# Mutational analysis of a 65-residue minibinder against a Paenibacillaceae glycosyltransferase

## The starting design and its seat on the target

The target was a glycosyltransferase from Paenibacillaceae, possibly a single domain of the full protein. Enzymes of this family transfer sugar units onto acceptor molecules.

Target sequence: MGERLDTSAFFSISDVVVGTGRVALEAMSCKRPVIAIGAKGIFGIVKPDNFKLAWRYYFGDHRAKETLEISKIENLILTALRSKKSSKNWGEAGREFVKKQFNISGIVDKLLSLYQSFI

Starting minibinder: QYKLIQLRPARRVKRKGSVFDIAQYELQDPSGEIFPLWFFRRGLSGKKRRKRLRREDEAVRRIAQ

All structures described here were modelled, and every statement about binding rests on a predicted interface score, not on a measurement.

In the starting model, strand 4 of the binder lay along the target strand Asp15 to Val18. Binder Trp38 paired with target Val18 through the backbone, and binder Phe40 did the same with Asp15 and Val16. Beside this seam, the binder's Leu4, Tyr25, Phe39, Ala59, Val60 and Ile63 gathered around target Phe10. At the other edge, binder Arg42 formed a salt bridge with Asp15 and hydrogen-bonded to the backbone of Ala80 and Leu81, while Arg15 and Lys16 lay near Glu74.

Each mutant was compared with the incumbent, the best design up to that point, and replaced it only if its predicted binding was stronger.

## Gln1→Val + Ala59→Tyr

This mutant combined Gln1→Val, in the N-terminal loop, with Ala59→Tyr, in helix 1. It was less likely to bind than the starting design, by the model, and the starting design remained the incumbent. Gln1 had no steady partner on the target, whereas Ala59 rested against target Ala9 and Phe10. The mutant's pose was too uncertain for new contacts to be read. A likely reason is that the bulky tyrosine was too large for the space alanine had filled, although the two mutations were not separated.

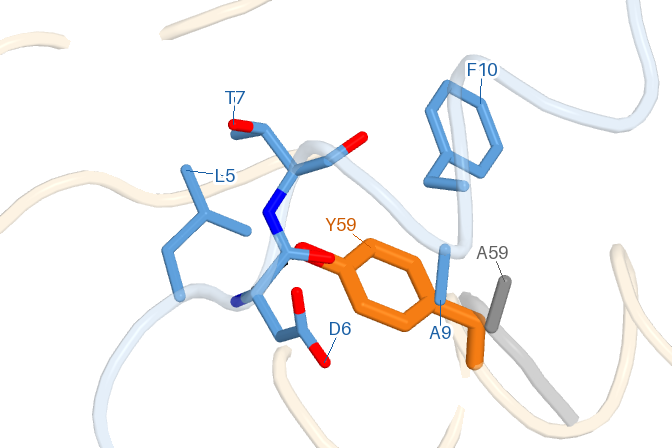
Ala59→Tyr near target Asp6, Thr7, Ala9 and Phe10, with the old side chain in gray, the new one in orange and the target's residues in blue. Dashes in these pictures mark polar contacts in a single prediction; the text follows the consensus of the predictions, so the two can differ.

## Phe39→Arg + Arg41→Leu

Two strand 4 residues were changed together, Phe39→Arg and Arg41→Leu. Predicted binding was far weaker, so the incumbent stood. Phe39 had packed against target Phe10, Phe11, Ile13, Ser14 and Val17, and Arg41 against Ile13 and Ser14. No reliable pose was obtained for the mutant. Placing a charged arginine among mostly apolar neighbours probably carried a cost, but the share owed to Arg41→Leu is unknown.

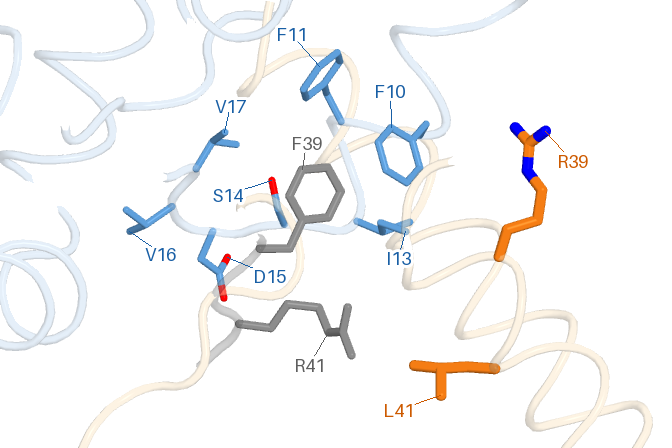
Phe39→Arg and Arg41→Leu, laid onto the earlier design's pose, with target Phe10, Phe11, Ile13, Ser14 and Val17.

## Trp38→Phe + Arg42→Lys + Ile63→Leu

Here Trp38→Phe and Arg42→Lys in strand 4 were joined by Ile63→Leu in helix 1. The mutant was expected to be a weaker binder, and the incumbent was kept. Trp38 had packed on target Val18 as well as pairing with its backbone; Arg42 had held Asp15 and the backbone of Ala80 and Leu81; Ile63 had touched Thr7 and Phe10. All three substitutions were conservative, and with no dependable pose for the mutant, the contacts do not show which of them did the harm.

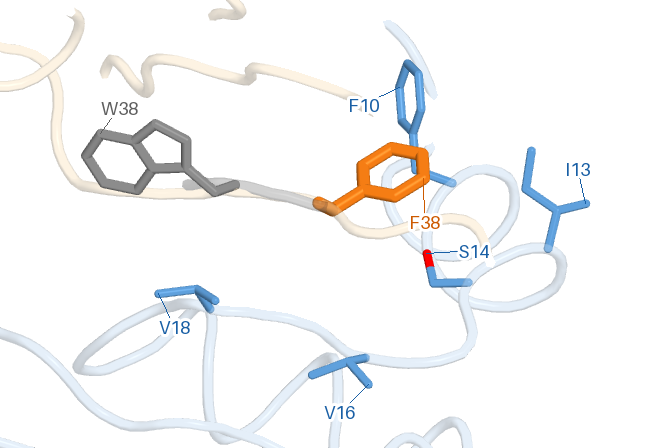
Trp38→Phe beside target Val16, Val18 and Phe10.

## Leu37→Trp + Phe39→Glu + Arg42→Trp

This mutant carried Leu37→Trp, Phe39→Glu and Arg42→Trp, all in strand 4. By the model it was far less likely to bind, and it was set aside. Leu37 had packed on target Phe11 and Val23, Phe39 on the apolar group around Phe10, and Arg42 on Asp15, Leu81 and Lys84. The new interface could not be placed with confidence. The mutant put a negative charge in an apolar area and removed the positive charge facing Asp15, and either change could plausibly weaken the interface.

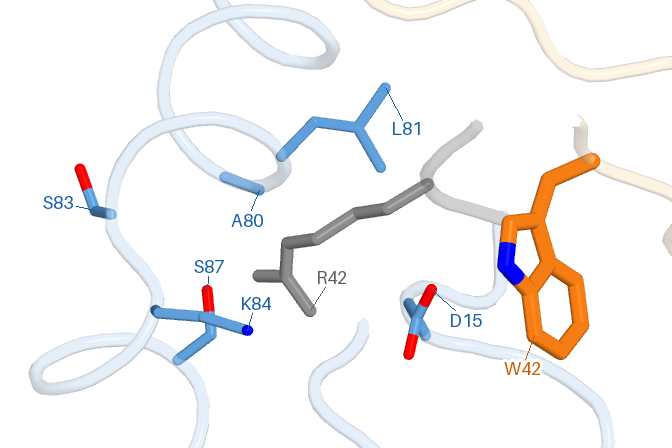
Arg42→Trp, laid onto the earlier design's pose, near target Asp15, Ala80, Leu81 and Lys84.

## Phe39→Ile

A single mutation, Phe39→Ile, was made in the middle of strand 4. The mutant was far more likely to bind, by the model, and became the new incumbent. Its contacts do not explain the gain: Ile39 kept target Phe10 and Ser14 but gave up Phe11, Ile13 and Val17. Elsewhere, Arg41 lost its packing on Ser14 and Arg62 its salt bridge with Asp6. What can be said is that isoleucine kept the position apolar with a smaller side chain.

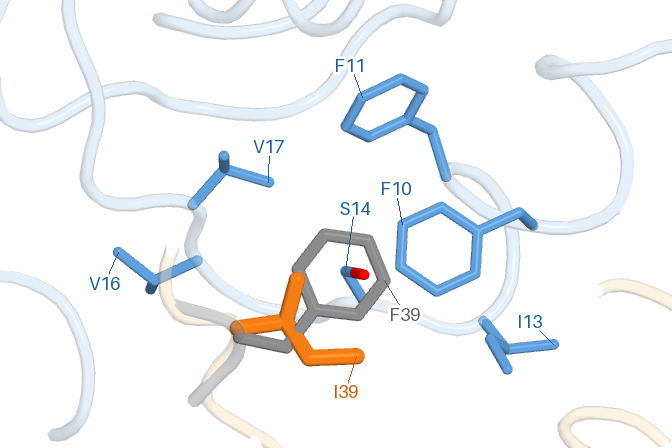
Phe39→Ile with target Phe10, Phe11, Ile13, Ser14 and Val17.

## Tyr25→Phe

Tyr25→Phe, in strand 3, removed only a hydroxyl group. Even so, predicted binding was far weaker, and the incumbent was retained. Phe25 still packed on target Phe10, as Tyr25 had. The losses appeared in helix 1, where Arg55 left Ile13, and both Ala59 and Val60 left Phe10. Tyr25 had shown no hydrogen bond to the target, so the contacts do not reveal why the hydroxyl mattered.

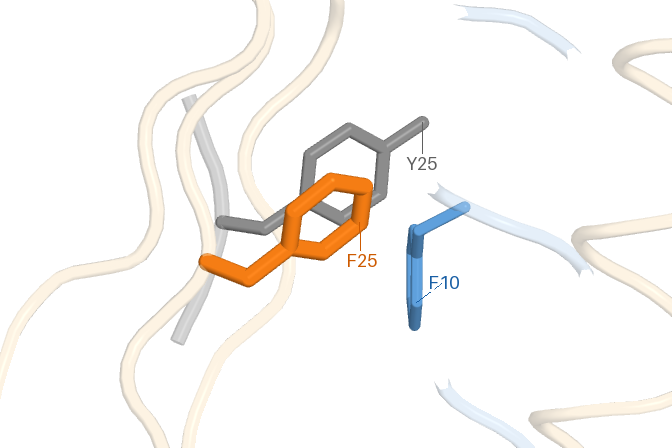
Tyr25→Phe against target Phe10.

## Arg15→Asp + Tyr25→Glu

Arg15→Asp in strand 2 was paired with Tyr25→Glu in strand 3. The mutant was expected to be a far weaker binder, and the incumbent did not change. Arg15 had formed a salt bridge with target Glu74, and Tyr25 had covered Phe10. No trustworthy pose emerged. Charge offers a simple inference: aspartate would repel Glu74, and glutamate is poorly suited to an aromatic neighbour.

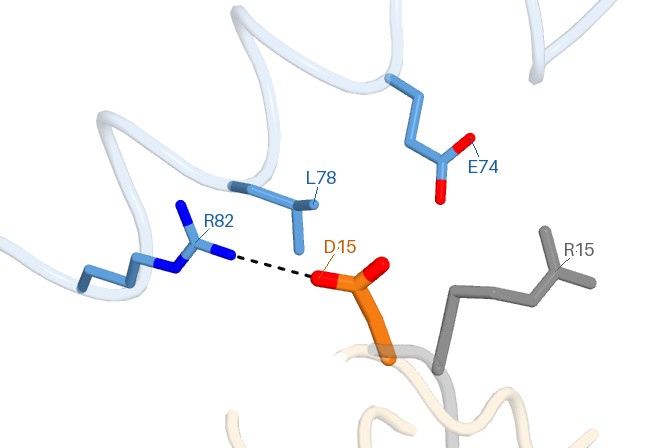
Arg15→Asp near target Glu74, Leu78 and Arg82.

## Ser18→Glu + Arg41→Phe + Ile63→Leu

Three mutations were combined: Ser18→Glu in strand 3, Arg41→Phe in strand 4 and Ile63→Leu in helix 1. Predicted binding was stronger, and this mutant became the incumbent. Ser18 had hydrogen-bonded to target Arg82; Glu18 formed a salt bridge with it and packed on Leu78. Phe41 made only slight contact with Ile13 and Asp15, and Leu63 kept its predecessor's neighbours, Asp6, Thr7 and Phe10. Binder Phe40 also gained Val16, and Arg52 gained contacts with Ile13. The opposite charges of Glu18 and Arg82 probably helped, though the three mutations were never tested apart.

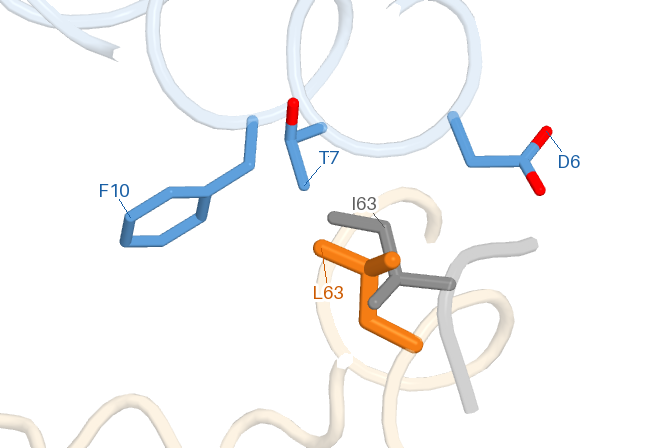
Ile63→Leu beside target Asp6, Thr7 and Phe10.

## Lys16→Asn

Lys16→Asn altered a loop residue near the target helix that carries Glu74 and Leu78. The mutant was less likely to bind, by the model, and the incumbent remained in place. Asn16 kept the packing on Leu78 and the backbone hydrogen bond to Arg82, but lost the hydrogen bond to target Asn75. Phe20 gained packing on Leu78, evidently without making up the difference. Asparagine is shorter and uncharged, which may suit this acidic corner less well.

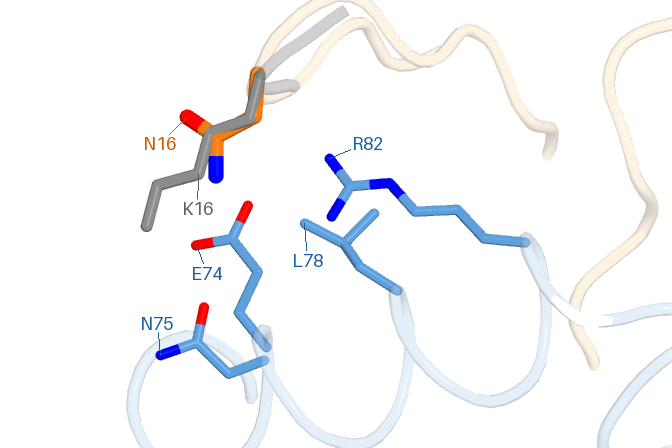
Lys16→Asn near target Glu74, Asn75, Leu78 and Arg82.

## Leu4→Glu + Ile34→Val

This mutant joined Leu4→Glu in strand 1 to Ile34→Val in strand 4. Its predicted binding was far weaker, so it was not carried forward. Leu4 had packed on target Phe10, while Glu4 had no steady contact; Ile34 had only grazed His62, and Val34 did not reach it. Glu18 and Phe41 gained contacts with Arg82 and Ser14, but Leu27 lost Val23, Phe40 lost Val16 and Arg52 lost its hydrogen bond to the Ile13 backbone. The likeliest reason is that a charged group replaced an apolar one beside Phe10.

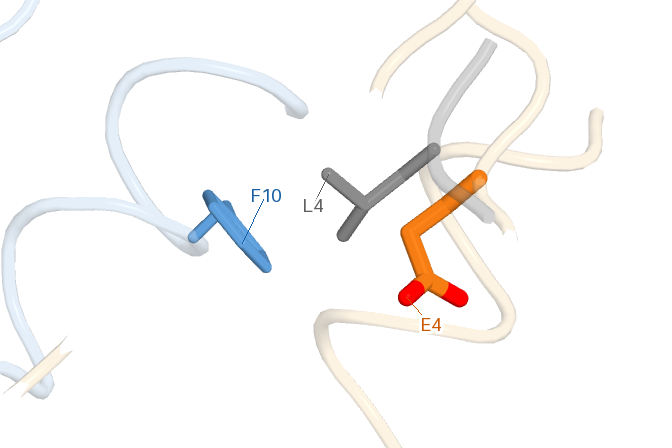
Leu4→Glu against target Phe10.

## Leu37→Gly

Leu37→Gly stripped the side chain from a strand 4 residue. The result was a mutant expected to be a weaker binder, and the incumbent held. Leu37 had packed on target Phe10 and Val23; Gly37 made only marginal contact with Val18. Tyr2 and Phe35 also lost Arg22, and Phe40 lost Val16. New contacts from Leu7, Ile22 and Tyr25 did not compensate. Glycine has no side chain with which to fill the apolar space.

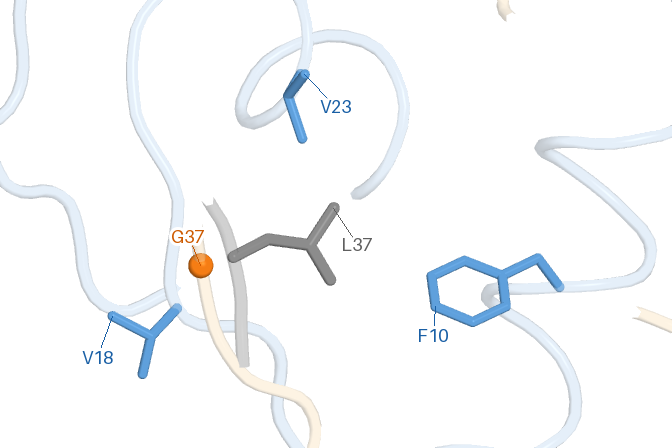
Leu37→Gly near target Phe10, Val18 and Val23.

## Lys16→Asn + Trp38→Phe + Arg55→Ala

Lys16→Asn returned, now with Trp38→Phe in strand 4 and Arg55→Ala in helix 1. The mutant was less likely to bind, by the model, and the incumbent stayed. Asn16 again lost target Asn75. Phe38 preserved the backbone pairing with Val18, but its ring packed on Leu68 and Ile70, where tryptophan had packed on Val18 and Ile70. Ala55 scarcely reached Ile13. Since Lys16→Asn alone had already weakened predicted binding, the effect of the other two remains unclear.

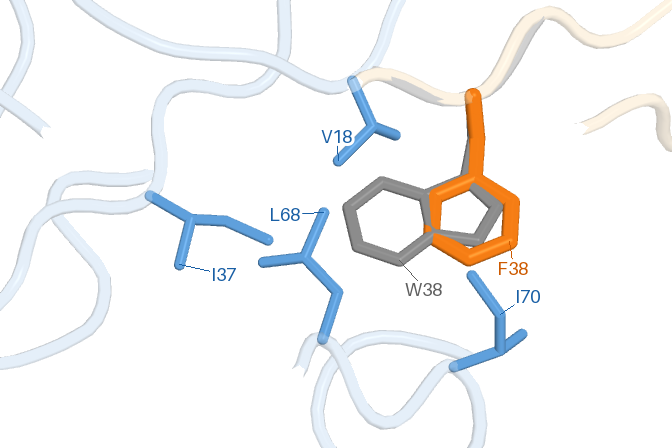
Trp38→Phe with target Val18, Leu68 and Ile70.

## Tyr25→Phe + Arg42→Gln

Tyr25→Phe was tried again, this time alongside Arg42→Gln. Predicted binding was far weaker, and the incumbent was unchanged. Tyr25 had packed on target Phe10, and Arg42 had bridged Asp15 and the backbone of Ala80 and Leu81. The model gave no settled pose for the mutant. Uncharged glutamine cannot form a salt bridge with Asp15, a probable handicap, but Tyr25→Phe had also been harmful alone in an earlier incumbent.

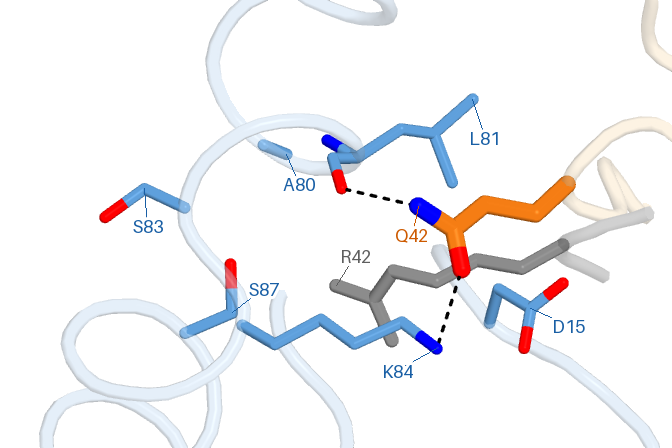
Arg42→Gln near target Asp15, Ala80, Leu81 and Lys84.

## Lys51→Glu + Glu56→Tyr

Two helix 1 residues were changed, Lys51→Glu and Glu56→Tyr. The mutant was expected to be a stronger binder and took over as the incumbent. Residue 51 had no steady contact before or after. Glu56 had packed on target Ile13; Tyr56 packed on both Phe10 and Ile13 and hydrogen-bonded to Ser14 and to the Ile13 backbone. Arg52 lost its salt bridge with Asp15. Tyrosine's aromatic ring and polar hydroxyl plausibly suit this mixed surface, although Lys51→Glu was not tested separately.

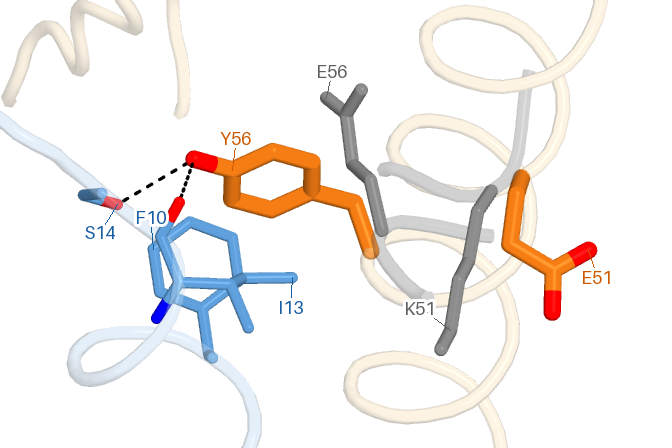
Glu56→Tyr and Lys51→Glu near target Phe10, Ile13 and Ser14.

## Arg42→Lys + Leu63→His

Arg42→Lys in strand 4 was combined with Leu63→His in helix 1. By the model, this mutant was far less likely to bind, and the incumbent survived. Lys42 kept the backbone hydrogen bond to target Asp15, packing on Leu81 and a hydrogen bond to the Leu81 backbone, but lost the salt bridge with Asp15 and sat close to the like-charged Lys84. His63 kept Asp6 but not Thr7. Lys16 also lost its salt bridge with Glu74, and Ala59 its packing on Ala9. Lysine's positive charge was evidently not enough to preserve arginine's contacts.

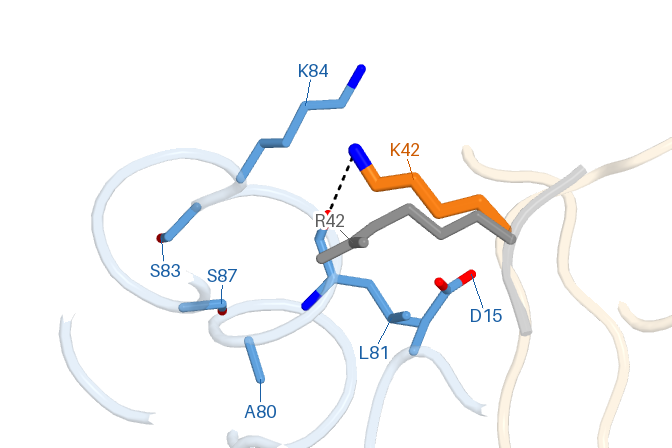
Arg42→Lys near target Asp15, Ala80, Leu81 and Lys84.

## Arg42→Val

Arg42→Val tested this position alone. Predicted binding was again far weaker, and the incumbent was kept. Val42 retained the backbone hydrogen bond to target Asp15 and packing on Leu81, but lost the salt bridge, the hydrogen bonds to the backbone of Ala80 and Leu81, and the contact with Lys84. Lys16 lost its salt bridge with Glu74 as well. New contacts to Ile70 and His62 did not offset this. An apolar side chain cannot answer the charge of Asp15.

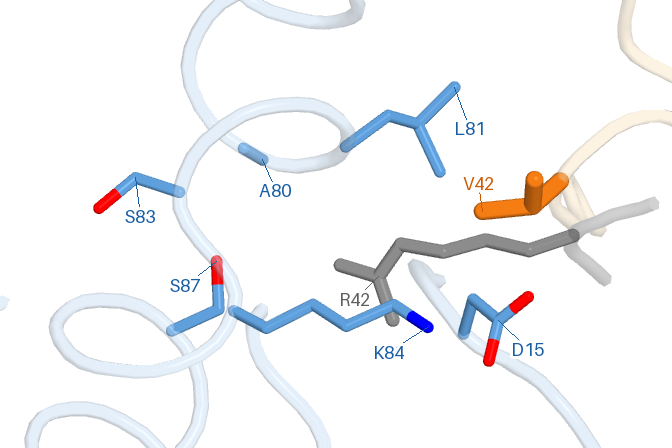
Arg42→Val near target Asp15, Ala80, Leu81 and Lys84.

## Leu4→Ile + Tyr25→Lys + Leu27→Ile

The last mutant combined Leu4→Ile in strand 1 with Tyr25→Lys and Leu27→Ile in strand 3. It was expected to be a far weaker binder, and the incumbent stood. Leu4 and Tyr25 had packed on target Phe10, and Leu27 on Arg22 and Val23. The pose was too uncertain to interpret. Replacing the aromatic Tyr25 with a charged lysine was the most drastic change and perhaps the most damaging, but the set does not isolate it.

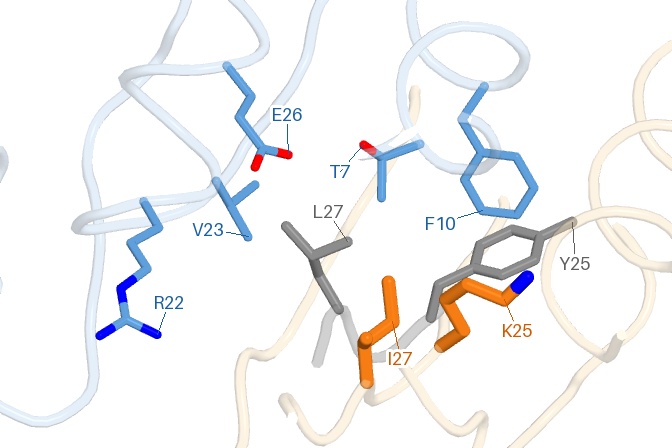
Leu27→Ile and Tyr25→Lys near target Phe10, Arg22, Val23 and Glu26.

## The final design

The overall best design was the mutant that introduced Lys51→Glu + Glu56→Tyr. It also carried Phe39→Ile, Ser18→Glu, Arg41→Phe and Ile63→Leu, and was far more likely to bind than the starting design, by the model.

Final minibinder: QYKLIQLRPARRVKRKGEVFDIAQYELQDPSGEIFPLWIFFRGLSGKKRRERLRRYDEAVRRLAQ

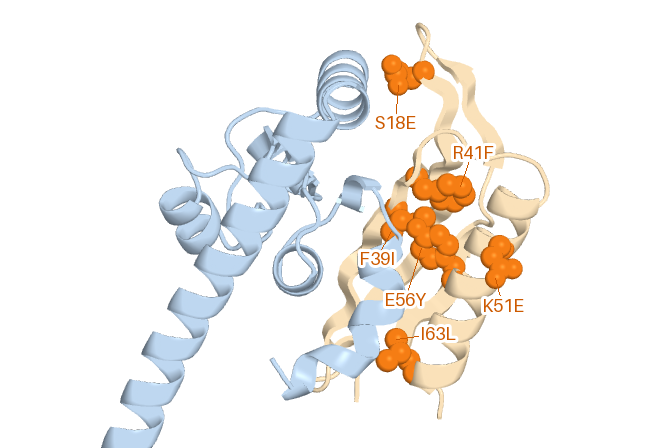
The whole final complex, with the target in pale blue, the binder in pale orange and the side chains that differ from the start as orange spheres.

## What this target wants from a binder

The predictions favored a binder strand paired with target residues Asp15 to Val18, flanked by an apolar cluster on one side and matched charges on the other.

Position 42 called most clearly for arginine, which answered Asp15 and reached the backbone of Ala80 and Leu81. Valine alone was far worse, and lysine, glutamine and tryptophan all appeared in weaker combinations.

Around target Phe10, the predictions favored apolar side chains at positions 4, 37 and 39. Isoleucine was clearly preferred to phenylalanine at 39, while losing leucine at 37 was harmful. Charged residues at 4 and 39 are best avoided, though they were tested only in combinations. Tyrosine should be kept at 25, where even phenylalanine was far worse. Alanine at 59 is the cautious choice, since tyrosine was tried there only in a weaker pair.

Near Glu74 and Arg82, charge should be complementary: lysine at 16, arginine at 15 and probably glutamate at 18. Tyrosine at 56 looks promising beside Ile13 and Ser14, but its benefit was not separated from that of Lys51→Glu. Position 38 remains unresolved, because phenylalanine was tried there only in company. So does position 63, where leucine appeared in both a weaker and a stronger combination.